# A nanobody against the chaperone IbpA

One loop proline of the target lay where all three binding loops (CDRs) of the starting nanobody met. The target was IbpA, an HSP20-family molecular chaperone from Tenuibacillus multivorans, possibly represented here by a single domain. Every structure was computed rather than measured, and every verdict on binding came from a prediction of the interface.

Target sequence: MELINDFFQSKHHQSLMHNIDQIFQPNQKIIPIDISENRSFFIITATLAGIPKENINLELMGDQLIININHKNNPYEKRKVDLPSYVTPNGMKARHRDGILQIKFPKIKGESIEIN

Starting nanobody: QVQLQESGGGLVAAGGSLRLSCAASGNISSIYSMGWYRQAPGKERELVASIRSSGGTNYADSVKGRFTISRDNAKNTVYLAMASLKPEDTAVYYCAALDASVGVRIPIDGEPEYYWGQGTQVTVSS

Folding the sequences together gives this model.
Amino acid sequence: MELINDFFQSKHHQSLMHNIDQIFQPNQKIIPIDISENRSFFIITATLAGIPKENINLELMGDQLIININHKNNPYEKRKVDLPSYVTPNGMKARHRDGILQIKFPKIKGESIEIN
Amino acid sequence: QVQLQESGGGLVAAGGSLRLSCAASGNISSIYSMGWYRQAPGKERELVASIRSSGGTNYADSVKGRFTISRDNAKNTVYLAMASLKPEDTAVYYCAALDASVGVRIPIDGEPEYYWGQGTQVTVSS
Repeated sequence: MELINDFFQSKHHQSLMHNIDQIFQPNQKIIPIDISENRSFFIITATLAGIPKENINLELMGDQLIININHKNNPYEKRKVDLPSYVTPNGMKARHRDGILQIKFPKIKGESIEIN
Repeated sequence: QVQLQESGGGLVAAGGSLRLSCAASGNISSIYSMGWYRQAPGKERELVASIRSSGGTNYADSVKGRFTISRDNAKNTVYLAMASLKPEDTAVYYCAALDASVGVRIPIDGEPEYYWGQGTQVTVSS
């Protein structure tokens, strides 16, 4: 019967769509980051074992650094890190080595001198 | 597209002063950070000073106390006041801008894409 086959096909498609949703929207992990400072730098460190650097996307948006991991077997939630007012993106560096992502921002003076 | 135009360079005696200007124009909705870089002959380009839209500043150690960066947000213009100039300050000074209003990709083991001015020569005679 044509309607029964359509129902069975629709039920099978719904089950497949559920499995696809679990693959694309799984329980996402939180990117583990550690924030540290020295006199010269504000440092963000993320331990991302097994994640190649080509799967790590870094984006600077306003006063936020955005870390996104595009890896099918390790679904991380996008991580947004607020940058303090005492750092500058000029001279920032990001490196990835041995599963460790390190992002350094130079620190600036605690106050600015305005000439108008 | 963002265009940067420097002005205010020239020849000055040691101990003298100059004020550089960098005006940003074009499709600029919000420039996140602006700065001055310099390059002497045979040397790498180096950061001299930067200023964020929020007003925070950063200076190279070699110019601290002598140079002051400031900006006029209404004009999208950045200034570098240079005092107590030394012959080693002789270089082409470049304005640079980072527009992060729409997201700037940060390459791992690389540098963000800056907008650059054409440069202005500063020559300090002894």

Numbering runs sequentially along each chain, not by an antibody scheme. That proline was the target's Pro89. Beside it, the binder's CDR3 made backbone hydrogen bonds to target Leu58, Leu60, Gly62 and Ala94. Each design was made from the current lead, initially the starting nanobody, and only predicted improvements were carried forward. Residues belong to the binder unless marked as the target's.

## Val102 to Asn, Val104 to Pro, Ile108 to Leu

In CDR3, Val102 grazed the target, Val104 bonded backbone to backbone with target Leu60, and Ile108 nestled among target Lys53, Ile56, Arg95, His96 and Leu101. Carrying these substitutions, the binder was predicted to be much weaker. No reliable pose emerged. Proline lacks a backbone NH and may have broken the strand pairing, though Leu108 could also have fitted poorly.

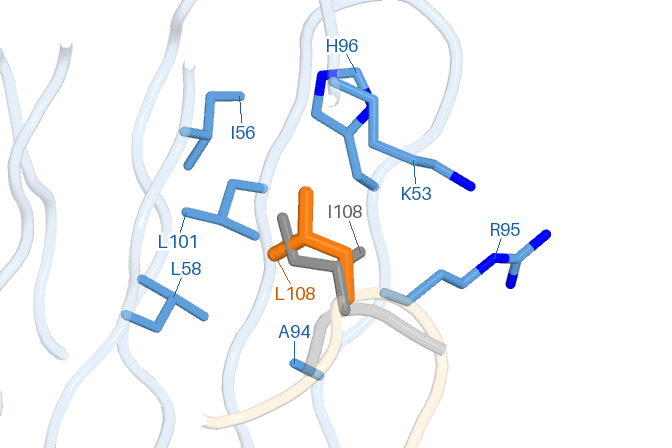
Ile108 to Leu near target Lys53, Ile56 and Leu101, with the old side chain gray, the new one orange and target residues blue. These views use one predicted model apiece and draw its polar contacts as dashes; the description keeps to bonds found in a majority of the models.

## Ser50 to Arg, Gly55 to Leu, Ile108 to Val

In CDR2, Ser50 hydrogen-bonded to target Thr88 and touched target Asn90, while Gly55 brushed target Ser112. Ile108 occupied its CDR3 niche. This variant's modelled interface bound far worse and could not be placed with confidence. Valine may have underfilled the niche, but the CDR2 changes were equally suspect.

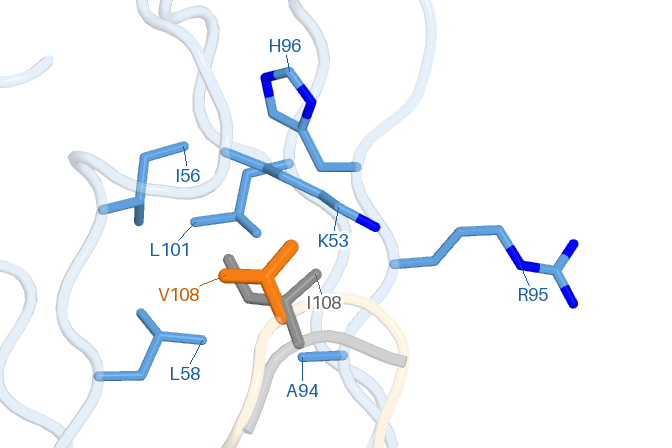
Ile108 to Val near target Ile56, His96 and Leu101.

## Arg52 to Phe, Ala100 to Asn, Ile106 to Asp

Arg52 in CDR2 formed a salt bridge with target Asp63. In CDR3, Ala100 lay against target Leu60, and Ile106 against target Leu58, Leu60 and Met92. In prediction, the mutant looked like a long step backward, with no dependable pose. Putting a carboxylate on that hydrophobic patch was one plausible cost.

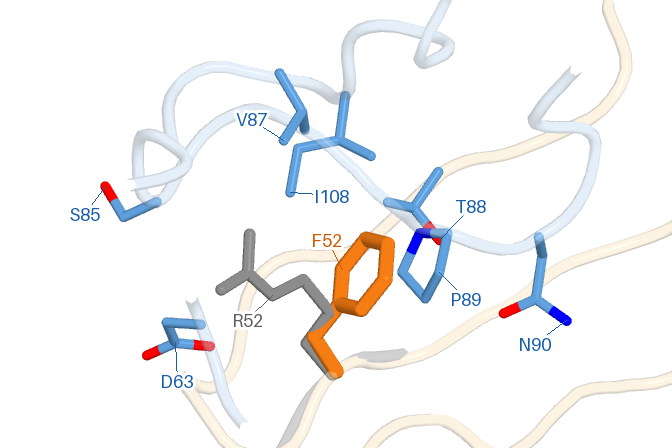
Arg52 to Phe, laid onto the earlier pose, near target Asp63, Thr88 and Pro89.

## Ser50 to Phe, Pro107 to Gly

Ser50 met target Thr88 and Asn90, whereas Pro107 in CDR3 only skimmed target Ala94. With this pair, the binder was expected to be far weaker, and its position was unresolved. Glycine may have loosened the backbone between two packed isoleucines, although its effect was not separated from the phenylalanine's.

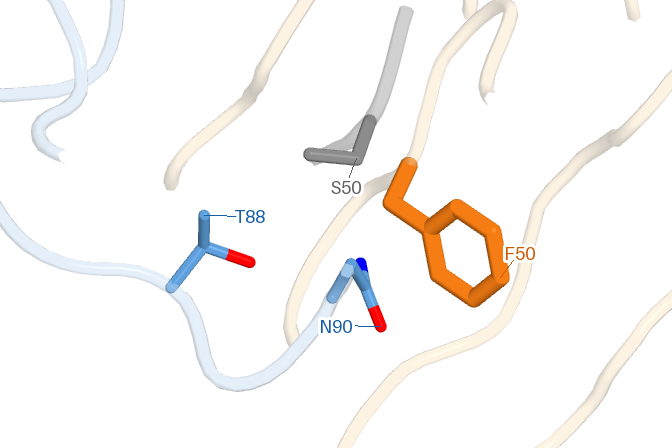
Ser50 to Phe beside target Thr88 and Asn90.

## Ile106 to Tyr, Asp109 to Tyr

Ile106 covered the hydrophobic patch, and Asp109, further along CDR3, paired with target Lys53. The computed interface bound much worse and yielded no trustworthy pose. Crowding at the patch, loss of the charge pair, or both could have been responsible.

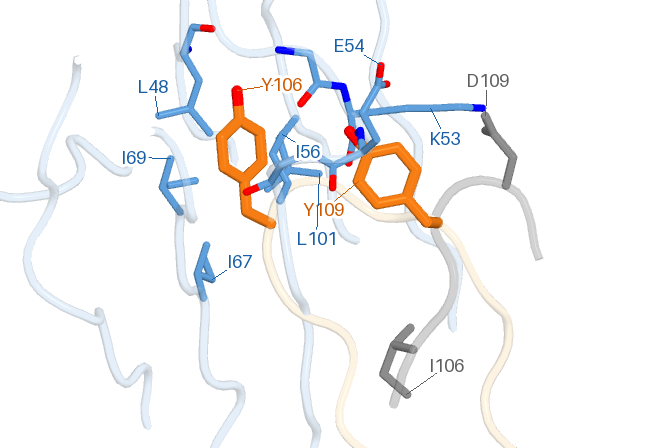
Ile106 to Tyr and Asp109 to Tyr, laid onto the earlier pose, with target Lys53, Ile56 and Leu101.

## Tyr32 to Asn, Ser50 to Tyr, Val104 to Ile

Tyr32 in CDR1 touched target Leu60, Gly62 and Pro89 and hydrogen-bonded to target Asp63. Ser50 bonded to target Thr88, and Val104 to the backbone of target Leu60. The prediction looked like a severe setback. Without a credible pose, no contacts could show which substitution mattered.

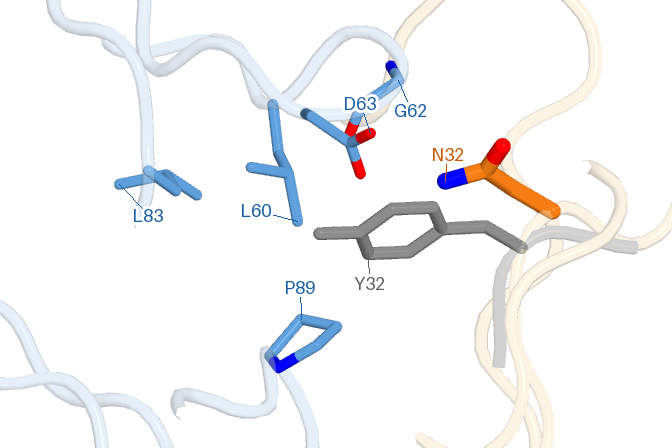
Tyr32 to Asn near target Leu60, Asp63 and Pro89.

## Ala100 to Gly, Ile106 to Phe, Ile108 to Leu

Ala100 touched target Leu60, Ile106 covered the patch around target Leu58, and Ile108 reached target Leu101. So altered, the binder was predicted to be much weaker, and it found no settled pose. Both isoleucine replacements stayed hydrophobic, hinting that shape mattered too, though glycine may also have slackened CDR3.

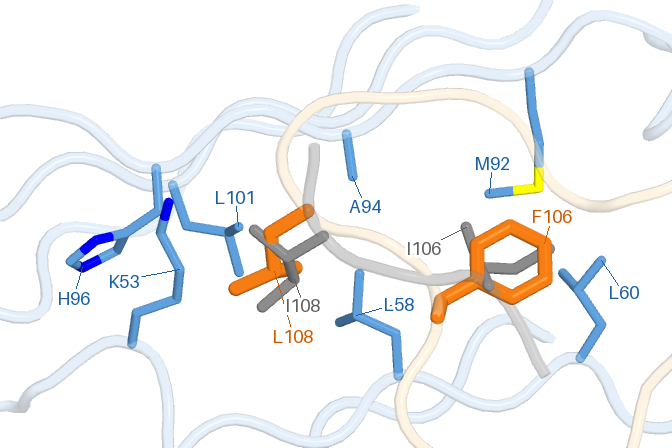
Ile108 to Leu and Ile106 to Phe near target Leu58, Met92 and Leu101.

## Thr57 to Val, Val102 to Leu

Thr57 in CDR2 shared a backbone hydrogen bond with target Lys109, and Val102 grazed target Glu59 and Met61. This variant's interface was predicted to bind about the same, so the starting nanobody remained the current lead. Val57 rested on target Gly110, Glu111 and Ser112, and Leu102 stayed peripheral. New packing may have offset the lost bond.

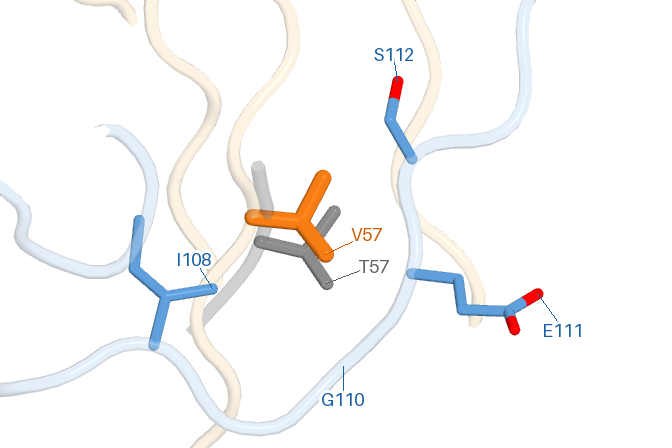
Thr57 to Val beside target Gly110, Glu111 and Ser112.

## Arg52 to Lys, Asn58 to Tyr, Ser101 to Thr

Arg52 paired with target Asp63, Asn58 in CDR2 touched target Thr88 and Ile108, and Ser101 in CDR3 brushed target Met61. The mutant looked like a large predicted improvement and became the current lead. Lys52 kept the salt bridge, Tyr58 extended its packing to target Pro106, and Thr101 remained marginal. The ring's broader surface may have helped, but no substitution was tested alone.

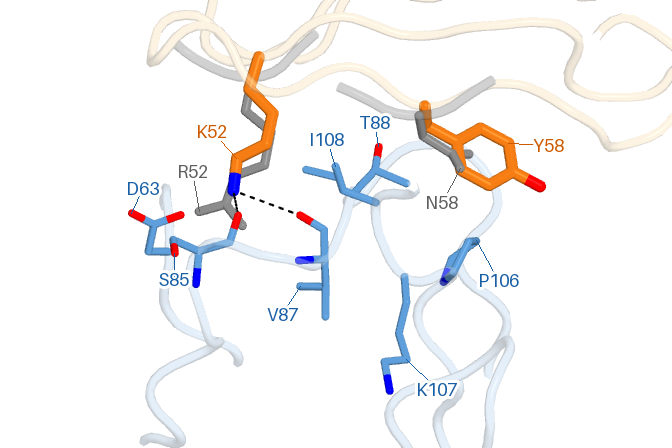
Arg52 to Lys and Asn58 to Tyr near target Asp63, Thr88 and Pro106.

## Leu98 to Ile, Ala100 to Arg

In the current lead's CDR3, Leu98 rested on target Pro89, while Ala100 now only skimmed target Met61 and Gly62. Carrying both substitutions, the binder was predicted to be stronger, and it took over as lead. Ile98 reached target Asn90 as well, and Arg100 restored a backbone bond to target Gly62. These gains apparently outweighed the loss of Lys52's salt bridge.

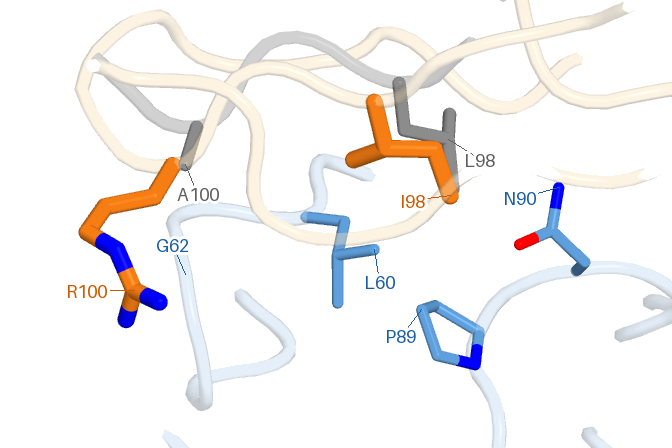
Leu98 to Ile and Ala100 to Arg near target Gly62, Pro89 and Asn90.

## Ser50 to Tyr, Tyr58 to Asn, Gly103 to Pro

Ser50 still bonded to target Thr88, Tyr58 lay on target Thr88 and Pro106, and Gly103 in CDR3 hardly met the target. The modelled interface bound better, making this design the current lead.

Tyr50 leaned on target Asn90, Asn58 bonded to the backbone of target Lys109, and Pro103 settled against target Glu59 and Met61. Framework Glu44 gained a salt bridge to target Arg95, while Tyr32 lost its bond to target Asp63. Proline may have steadied CDR3. Tyr50 had earlier appeared in a much weaker prediction, so its accompanying residues evidently mattered.

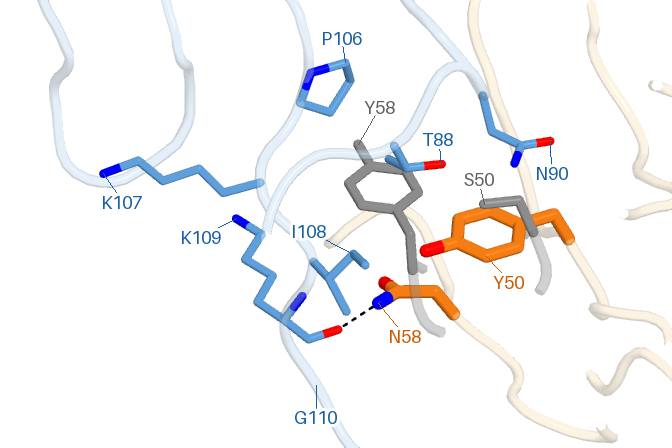
Tyr58 to Asn and Ser50 to Tyr near target Thr88, Asn90 and Lys109.

## Thr57 to Val, Ile106 to Tyr

Thr57 now merely brushed target Glu111 and Ser112, while Ile106 still covered target Leu58, Leu60 and Met92. In prediction, this mutant was a major step backward. Tyr106 bonded to the backbone of target Pro89 but stopped packing against target Leu58. The pose shifted, and Asn58 and Arg100 each lost a hydrogen bond. The ring probably suited the patch poorly, though Val57 could have contributed.

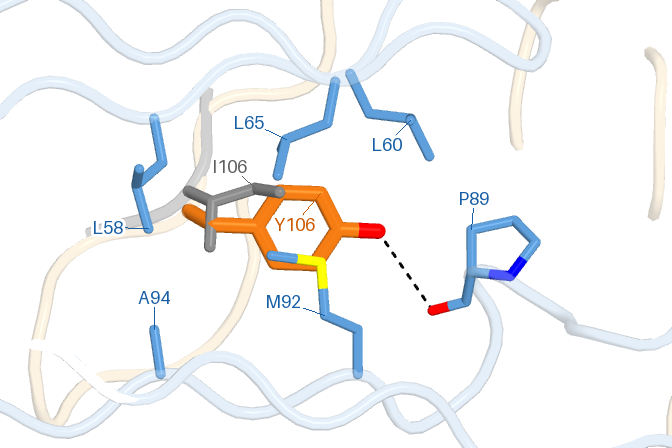
Ile106 to Tyr among target Leu58, Leu60, Pro89 and Met92.

## Tyr50 to Asp, Tyr59 to Ala, Pro103 to Glu

Tyr50 touched target Asn90, Tyr59 in CDR2 had no steady partner, and Pro103 lay on target Glu59 and Met61. With these substitutions, the binder was expected to be far weaker. Asp50 hydrogen-bonded to target Thr88 and Asn90, but Glu103 approached the like charge of target Glu59. Repulsion and the loss of proline's rigidity were plausible costs.

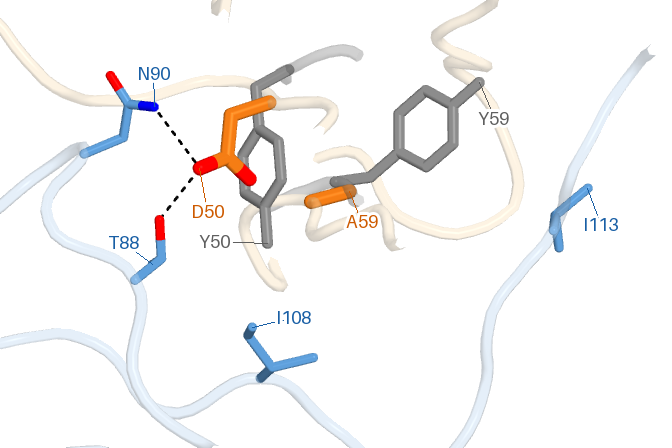
Tyr50 to Asp and Tyr59 to Ala with target Thr88, Asn90 and Ile108.

## Asn58 to Trp, Val102 to Leu, Pro103 to Arg

Asn58 bonded to the backbone of target Lys109, Val102 was peripheral, and Pro103 touched target Glu59 and Met61. The computed interface bound much worse. Trp58 bonded to the backbone of target Lys107 instead. Arg103 paired with target Glu59 but neared target Lys78, and Arg100 lost its hold on target Gly62. With either charge at 103 accompanying a decline, loop shape may have mattered more than charge.

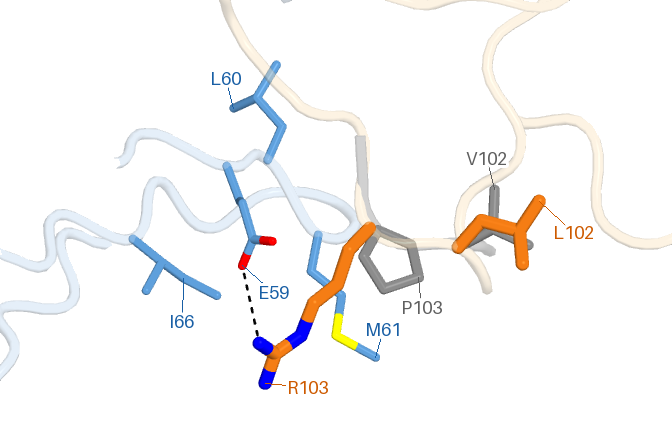
Pro103 to Arg and Val102 to Leu near target Glu59 and Met61.

## Thr57 to Val, Arg100 to Thr

Thr57 grazed the target's tail, and Arg100 held target Gly62 through both backbone and side chain. The mutant looked like a large predicted loss. Thr100 kept only the backbone bond, while Val57 engaged target Gly110 through Ser112. The pose shifted, and framework contacts with target Gly91, Lys93 and Arg95 disappeared. That movement may explain the decline, though neither substitution could be singled out.

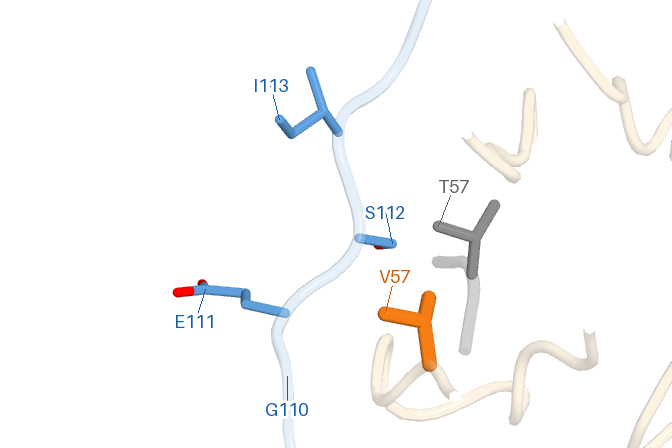
Thr57 to Val beside target Gly110, Glu111 and Ser112.

## Tyr32 to Val, Arg100 to Ser

Tyr32 rested on target Pro89, and Arg100 bonded to target Gly62. Carrying this pair, the binder was predicted to be about as strong as the current lead, which stayed in place. Val32 had no steady contact, Ser100 only skimmed the target, and Asn58 lost its bond. The contacts did not explain this tolerance, but neither original side chain appeared essential here.

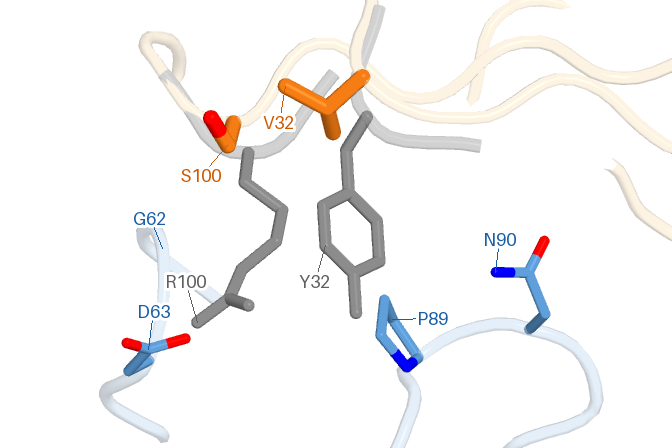
Arg100 to Ser and Tyr32 to Val near target Gly62, Asp63 and Pro89.

## Tyr50 to Val, Arg100 to Lys, Pro103 to Trp

Tyr50 touched target Asn90, Arg100 held target Gly62, and Pro103 met target Glu59 and Met61. This variant's interface was predicted to bind worse. Val50 added target Thr88, Lys100 kept the backbone bond, and Trp103 spread onto target Leu60 and Ile66. However, Arg45 and Asn58 lost hydrogen bonds. Wider packing perhaps failed to compensate for a less constrained loop.

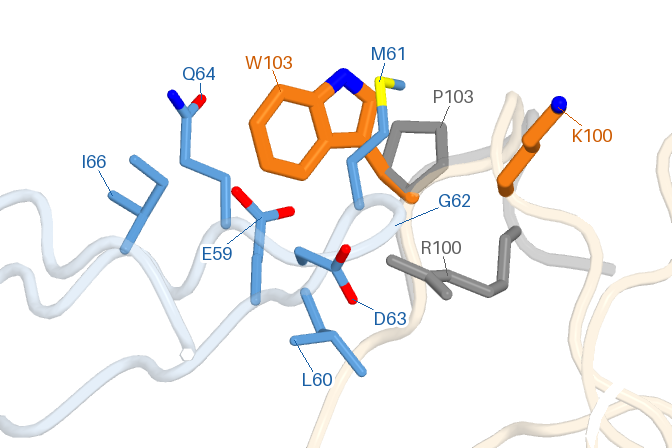
Pro103 to Trp and Arg100 to Lys near target Glu59, Met61, Gly62 and Ile66.

## What the predictions favored

The best design carried Ser50 to Tyr, Arg52 to Lys, Leu98 to Ile, Ala100 to Arg, Ser101 to Thr and Gly103 to Pro, with position 58 back at Asn. Its interface was confidently modelled and predicted to bind far better than the starting one.

Final nanobody: QVQLQESGGGLVAAGGSLRLSCAASGNISSIYSMGWYRQAPGKERELVAYIKSSGGTNYADSVKGRFTISRDNAKNTVYLAMASLKPEDTAVYYCAAIDRTVPVRIPIDGEPEYYWGQGTQVTVSS

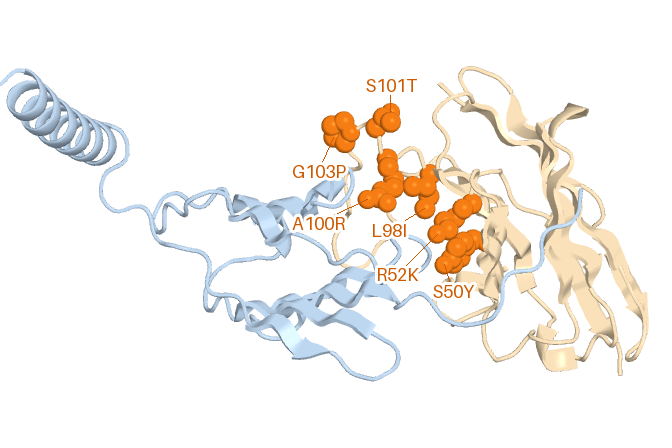
The final complex, with the target pale blue, the binder pale orange and side chains that differ from the start as orange spheres.

The predictions favored a CDR3 whose backbone paired with target Leu58, Leu60, Gly62 and Ala94. Ile106 supplied a branched hydrophobic side chain for target Leu58, Leu60 and Met92, Ile108 filled the niche by target Ile56 and Leu101, and Asp109 offered a negative charge to target Lys53. Compact, rigid Pro103 suited target Glu59 and Met61. Around target Pro89 and Asn90, the favored design packed Ile98 and Tyr50 and hydrogen-bonded through Ser33. Polar Asn58 reached the backbone of target Lys109, and acidic Glu44 met target Lys93 and Arg95.

Because substitutions always came in groups, the cautions are inferences. The predictions disfavored designs with an aromatic or acidic residue at 106, a replacement for Ile108 or Asp109, proline at 104, glycine at 107, or a charged or bulky residue in place of Pro103. Positions 32 and 100 allowed some latitude. New local contacts gave no predicted benefit when the binder shifted away from those it already had.